Q: The target is a MATH domain-containing protein from Spirurina, possibly just one domain of it: MALPGNCLRSNIFRDAALPEACWQLCLYPGGKRLENANNVSLFLKMSSTSPTREVRIKVEYRFYFLNDNDQALFSNVNVGEFHAKPPKGGHSWGLRNIPRQKVSAAMDYQF

The starting binder is an antibody Fv, numbered sequentially along each chain: VH: EVQLQQSGPELVKPGASVKISCKASGYSITFRAINWVKQSHGKSLEWIGDILALNGRISYNQKFKARATLTVDKSSSTAYMELRSLTSEDSAVYYCVKQHSAIVGEGGLGVWGTGTTVTVSS VL: DIVMTQSPASLAVSLGQRATISCRASKSLNYGYNIQLHWYQQKPGQPPKLLIYLVSKLESGVPVRFSGSGSGTDFTLNIHPVEEEDVATYYCQHSDYYTSTFGSGTKLEIK

A model of the two together, with the target as the first chain:
């Protein structure tokens, strides 16, 4: 099992509808913090594409958690107001306590 | 076992269209992008585009964007590629391919379909 | 767009020896957290098969005699020891959120 705080990151992706923002999924197989250690944590992170431009947007996002056959075992929908304020490294929203199982994660979003 | 079964060979005339099907079994087609790849005889592989059934996202190689249309029918677990205005240069084997990662463009092209030979006769 | 250049175009190797296949990207692939560089094997009359993903990770069922390495613009596929079943064409590939590009292929033959 991975230790708390160990993170697996997607490559950064963008959406043409909001070119000033870039996004990354951050998965913590052993939980983000010690109190999450019995669980998995998953976060969506937004950063500004500019070193000086502040970006604020409300996003509805849904995480899907898939079994070995790519069937959704469960999903979770949230609305997050993301605020990237350089020089900070970005702003994240997500779930700290996803039950441990052999799962992969998928996400959908809209502005 | 994950499989992508493609429609059979096509013999078509220049200027016509072809629509290739790709039926997925052994997994849910919803969460992994289906990619389409062209292989001309004796030539390297060319990526045509991908489609994610989850939200309908499509990306095309600019070379094919004016002539190709990718669709997916989740209820039948079948992806389709239509290629229009065919020329002899379109004679090739076409593959559908399951994305390895649930994140588009990541992890490579995991499971390849059976291939569909398209022959454009002049 | 990123251009993927493979060398050599063809390679003849004796059984039991090492085959080395190179792939060069026109721009560094060191962005984000994962390098999206992958290798495929295509035996005569068959579809391509994913061999190695993310530079060095073996796909399930691939023998350990296959290995991948590299960073930046230069990547390598190694086969050691070469066996008769390895007669195939090998392709490298890079992809991102928007596009995907293949190398031109390297044909491996037994001396």
């Amino acid at each position: 099992m991975a230790l708390p705080g160990n993170c697996l990151r997607s490559n950064i992706f963008r959406d043409a509808a909001l070119p000033e923002a870039c996004w990354q999924l951050c998965l913590y197989p052993g939980g983000k913090r010690l109190e999450n250690a019995n669980n998995v944590s998953l976060f969506l992170k937004m950063s500004s594409t500019s070193p000086t431009r502040e970006v604020r947007i409300k996003v509805e996002y849904r995480f899907y958690f898939l079994n070995d056959n790519d069937q959704a075992l469960f999903s979770n929908v949230n609305v997050g107001e993301f605020h990237a304020k350089p020089p900070k490294g970005g702003h994240s929203w997500g779930l700290r306590n996803i039950p441990r199982q052999k799962v992969s994660a998928a996400m959908d979003y809209q502005f | 076992e994950v499989q992508l079964q493609q429609s059979g060979p096509e013999l078509v005339k220049p200027g016509a269209s072809v629509k290739i099907s790709c039926k997925a079994s052994g997994y849910s087609i919803t969460f992994r992008a289906i990619n389409w790849v062209k292989q001309s005889h004796g030539k390297s592989l060319e990526w045509i585009g991908d489609i994610l059934a989850l939200n309908g996202r499509i990306s095309y190689n600019q070379k094919f964007k004016a002539r190709a249309t990718l669709t997916v029918d989740k209820s039948s677990s079948t992806a389709y590629m239509e290629l229009r205005s065919l020329t002899s240069e379109d004679s090739a084997v076409y593959y559908c391919v399951k994305q390895h990662s649930a994140i588009v463009g990541e992890g490579g092209l995991g499971v390849w379909g059976t291939g569909t030979t398209v022959t454009v006769s002049s | 767009d990123i251009v993927m250049t493979q060398s050599p175009a063809s390679l003849a190797v004796s059984l039991g020896q090492r085959a080395t296949i190179s792939c060069r990207a026109s721009k560094s692939l060191n962005y984000g957290y994962n390098i999206q560089l992958h290798w495929y094997q295509q035996k005569p009359g068959q579809p391509p098969k994913l061999l190695i993903y993310l530079v060095s990770k073996l796909e399930s069922g691939v023998p350990v005699r296959f290995s991948g390495s590299g960073s930046g613009t230069d990547f390598t596929l190694n086969i050691h020891p070469v066996e008769e079943e390895d007669v195939a064409t090998y392709y490298c590939q890079h992809s991102d959120y928007y596009t995907s590009t293949f190398g031109s292929g390297t044909k491996l033959e037994i001396k």

Where do they meet?

A: The site spans target strands, including Y64, L66 and S104 to D108, and loops, notably R9 to R14 and N69 to A72. The heavy chain covers the Y64 and D70 region, and both chains reach N11. All structures and binding verdicts here come from modeling, not measurement. Binder residues carry their chain's name, and the template is the best design so far.

Q: The first trial combines heavy-chain A102→F/E106→T with light-chain Y97→L. What happens?

A: The combination is predicted to be harmful, and the model cannot place it reliably. In the template, heavy-chain A102 rests on target A106, heavy-chain E106 hydrogen-bonds to target N11's backbone, and light-chain Y97 lies against target F13. No single change can be blamed.

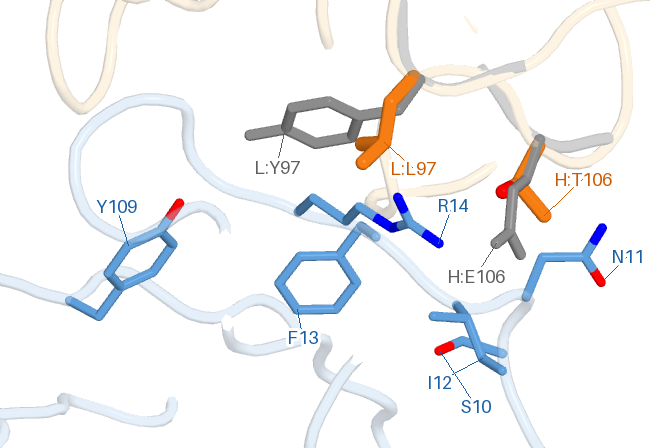
Light-chain Y97→L and heavy-chain E106→T, laid onto the template's pose near target S10 to R14, with old side chains gray, new ones orange and target residues blue. Here and below, any dashes link polar atoms that lie close in one sampled model; the discussion ignores those that don't recur across predictions.

Q: What about heavy-chain E106→Y alone, in CDR-H3?

A: It is a far poorer predicted binder, with no dependable placement. The glutamate sits against target S10 and bonds to N11's backbone, a polar fit that a bulky ring probably cannot reproduce.

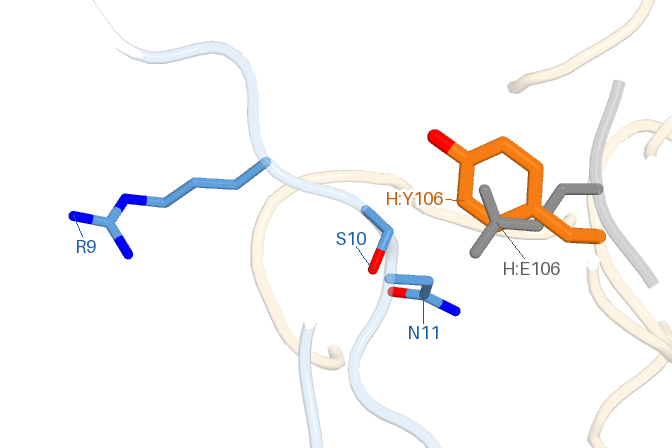
Heavy-chain E106→Y beside target R9, S10 and N11.

Q: And heavy-chain S28→H, in CDR-H1?

A: This is predicted to be harmless but no real gain, so the template stays. Both residues touch target D70 and Q71 and bond to N69 backbone to backbone, which needs no particular side chain.

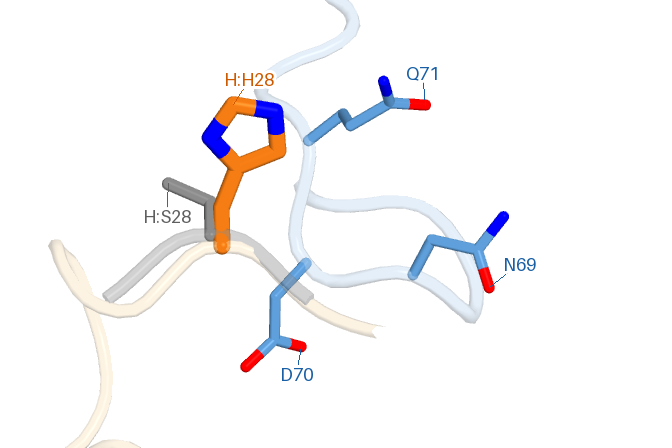
Heavy-chain S28→H beside target N69, D70 and Q71.

Q: How does heavy-chain Y27→A fare with light-chain Y31→E?

A: The pair is predicted to be helpful and enters the template. The heavy-chain tyrosine leans on target D70, whereas alanine meets N69. The light-chain change gives up a faint touch on target N11, and heavy-chain N55 stops resting against target D108. Neither ring seems essential, but the credit cannot be divided.

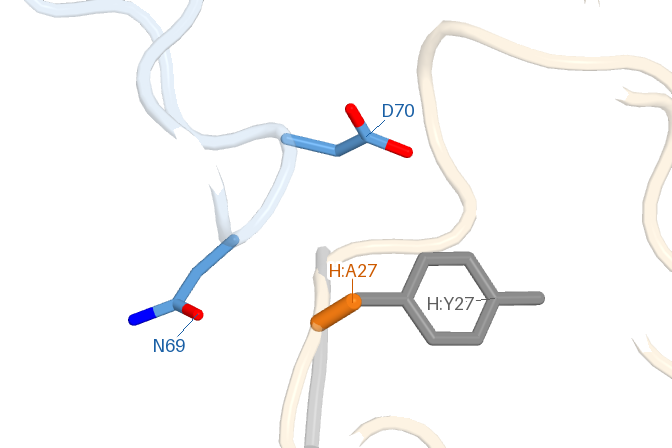
Heavy-chain Y27→A beside target N69 and D70.

Q: What does heavy-chain R32→H do?

A: It is predicted to be very harmful, leaving the binding orientation uncertain. This CDR-H1 arginine forms a salt bridge with target D70 and a hydrogen bond with S104. Histidine, shorter and mostly neutral, probably cannot serve both.

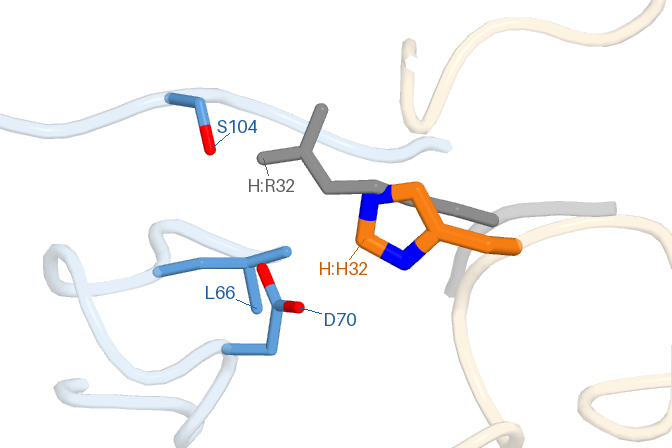
Heavy-chain R32→H beside target L66, D70 and S104.

Q: And light-chain G32→E, in CDR-L1?

A: That gives a better predicted binder, which becomes the template. Glycine and glutamate both only graze target N11, so the contacts do not explain the gain.

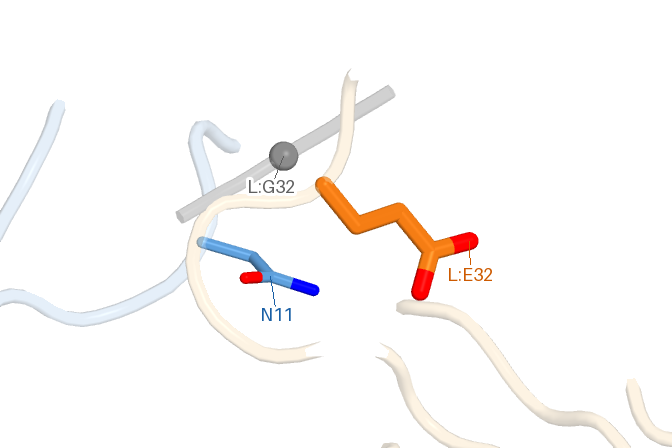
Light-chain G32→E beside target N11.

Q: What comes of heavy-chain S28→H/V104→D with light-chain Y97→K?

A: Together they are predicted to be helpful, and all are carried forward. The histidine now hydrogen-bonds to target Q71, the aspartate makes no lasting contact, and the lysine only brushes target F13, where tyrosine lay against it. Heavy-chain E106 picks up contact with target S10, while hydrogen bonds from heavy-chain N55 to target D108 and light-chain Y98 to target R14 disappear. This trial alone cannot say which change matters.

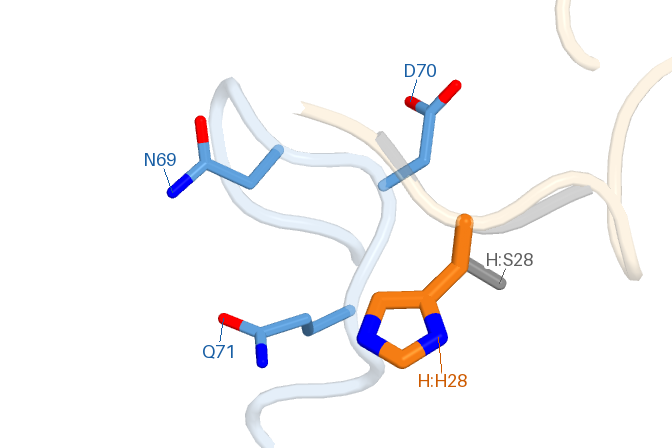
Heavy-chain S28→H beside target N69, D70 and Q71.

Q: Next is heavy-chain H28→S/G107→S with light-chain K97→Y. How does it compare?

A: It is a poorer predicted binder. The bond to target Q71 goes, and heavy-chain E106 loses its hold on target S10 and N11. Heavy-chain position 107 stays clear of the target either way. Renewed tyrosine contact with target F13 and new heavy-chain bonds to target D70 and A105 apparently do not compensate.

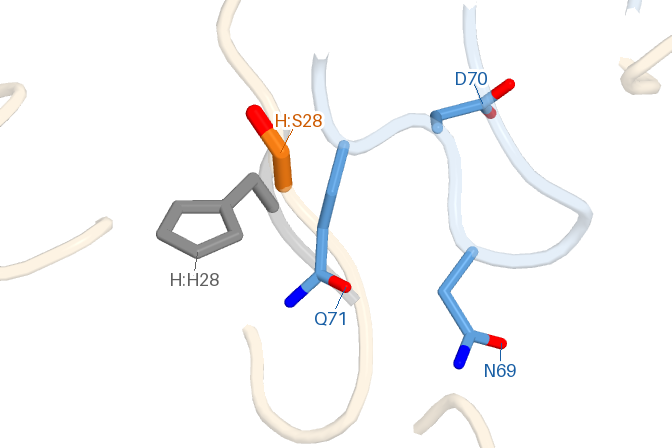
Heavy-chain H28→S beside target N69, D70 and Q71.

Q: What about light-chain K97→Y by itself, in CDR-L3?

A: The change is predicted to be harmful. Yet tyrosine touches target N11, I12 and F13 and bonds to N11's backbone, and light-chain Y98 regains its bond to target R14. This isolates a preference for lysine that the contacts do not explain: touching more of the target need not improve a prediction.

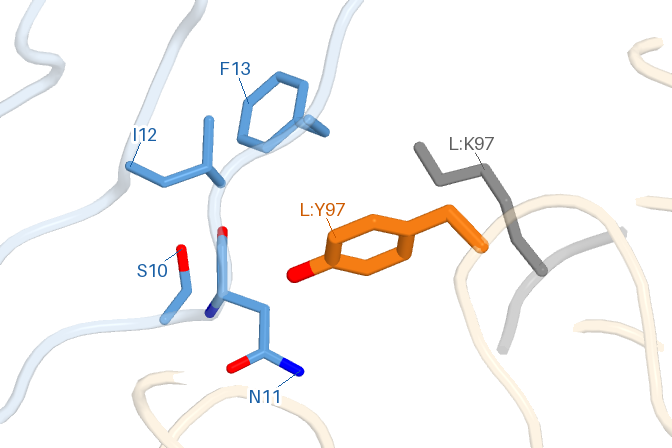
Light-chain K97→Y beside target S10, N11, I12 and F13.

Q: And heavy-chain G26→R?

A: The predicted effect is neutral, and glycine is kept. Either residue just skims target N69, suggesting that this edge of CDR-H1 gives a positive charge little to do.

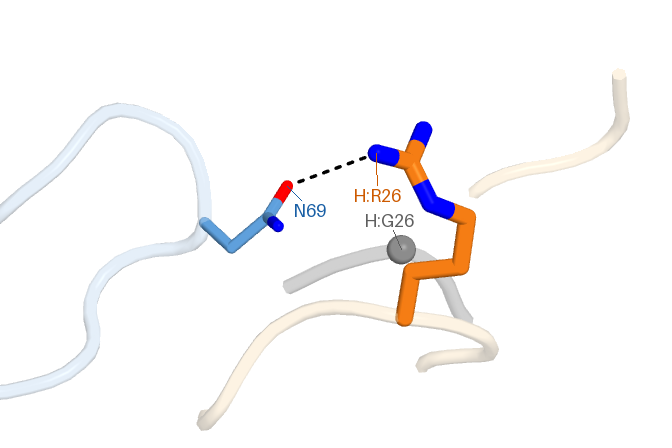
Heavy-chain G26→R beside target N69.

Q: How about heavy-chain H28→S/E106→Y?

A: The result is a poorer predicted binder. Serine drops the bond to target Q71, and tyrosine makes no stable contact where glutamate held target S10 and N11. Some neighbors gain contacts, including heavy-chain I103 with target L27. The outcome fits the earlier tyrosine result, though either change could contribute.

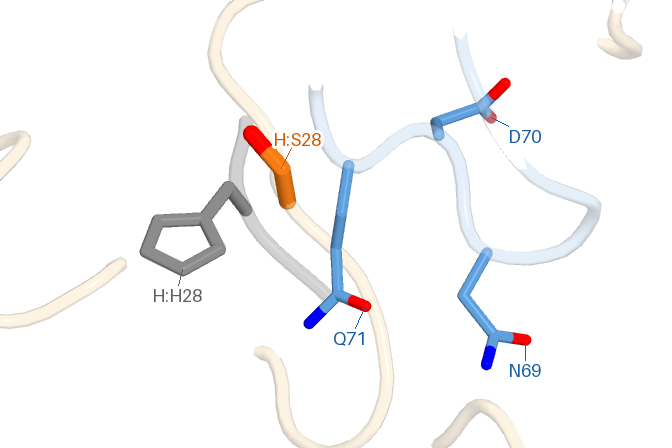
Heavy-chain H28→S beside target N69, D70 and Q71.

Q: What happens with heavy-chain L54→E, in CDR-H2?

A: It is predicted to be strongly harmful. Leucine nestles against target Y64 and D108. Glutamate keeps those contacts and adds a hydrogen bond to Y64, but brings its negative charge close to D108. Repulsion probably outweighs the new bond.

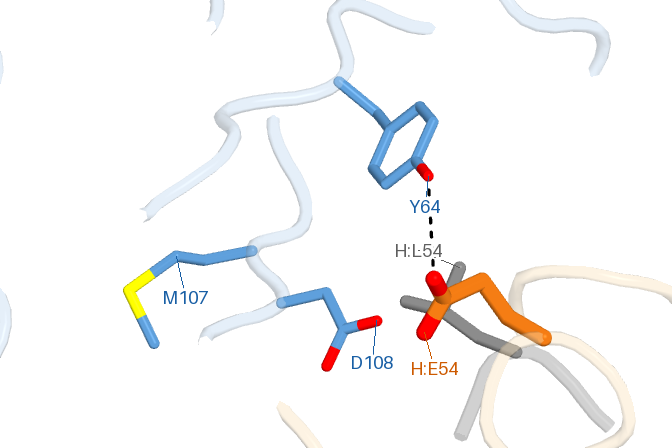
Heavy-chain L54→E beside target Y64, M107 and D108.

Q: And heavy-chain H28→S with light-chain K97→Y?

A: This pair also makes a poorer predicted binder. Serine keeps the backbone bond to target N69 but loses the bond to Q71, while tyrosine settles against target N11 and F13. Since the tyrosine is unfavorable alone, this does not establish a benefit from histidine.

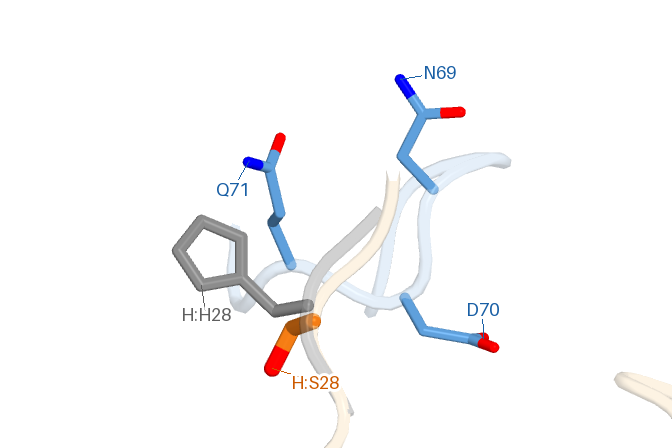
Heavy-chain H28→S beside target N69, D70 and Q71.

Q: What about heavy-chain A102→L/D104→V with light-chain K97→Y?

A: It is a far poorer predicted binder. Leucine meets target L66, S104 and A105 instead of A106, valine stays off the target, and tyrosine returns to target F13. The bonds to target D108 and R14 come back, but heavy-chain A27 and H28 lose their links to target N69, and heavy-chain R32 loses its bond to target S104. The larger leucine may push CDR-H1 aside, though it is never tried alone.

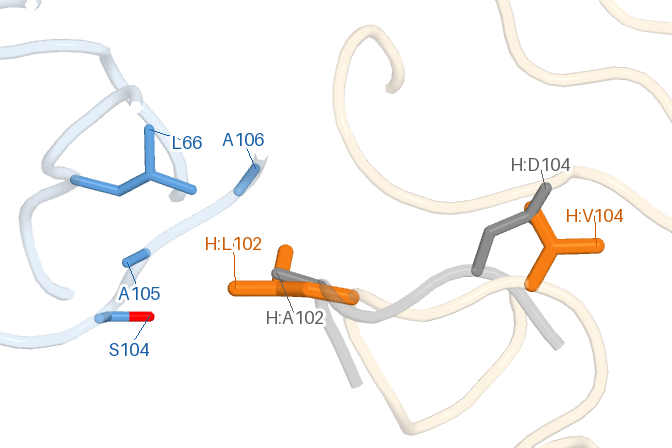
Heavy-chain A102→L/D104→V with target L66, S104, A105 and A106.

Q: Which design comes out best overall?

A: The template from the seventh trial, with heavy-chain Y27→A/S28→H/V104→D and light-chain Y31→E/G32→E/Y97→K. It is a far better predicted binder than the start, with a confidently modeled interface.

Its sequence is: VH: EVQLQQSGPELVKPGASVKISCKASGAHITFRAINWVKQSHGKSLEWIGDILALNGRISYNQKFKARATLTVDKSSSTAYMELRSLTSEDSAVYYCVKQHSAIDGEGGLGVWGTGTTVTVSS VL: DIVMTQSPASLAVSLGQRATISCRASKSLNEEYNIQLHWYQQKPGQPPKLLIYLVSKLESGVPVRFSGSGSGTDFTLNIHPVEEEDVATYYCQHSDKYTSTFGSGTKLEIK

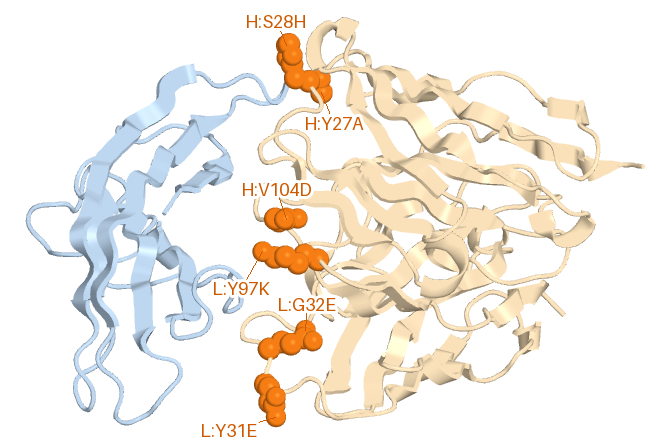
The whole final complex, with the target pale blue, the binder pale orange and side chains that differ from the start as orange spheres.

Q: What does this target want from a binder?

A: The predictions favor long, positive side chains at target D70, supplied by heavy-chain R32 and K98, and a nonpolar one against target Y64 and D108, supplied by heavy-chain L54. Heavy-chain F31, never varied, sets an aromatic ring among target Y64, L66, A72 and A106, with the small heavy-chain A102 also on A106.

On the target's loops, the models favor backbone hydrogen bonds: heavy-chain H28 to N69, heavy-chain E106 to N11, and light-chain Y33 and N34 to the R9 to N11 stretch. They also prefer light-chain E32 and K97, although these hardly reach the target.

They disfavor an acid beside target D108, histidine at heavy-chain 32, and tyrosine at heavy-chain 106 or light-chain 97. Extra bulk at heavy-chain 102 also looks risky, though that evidence comes only from combined changes.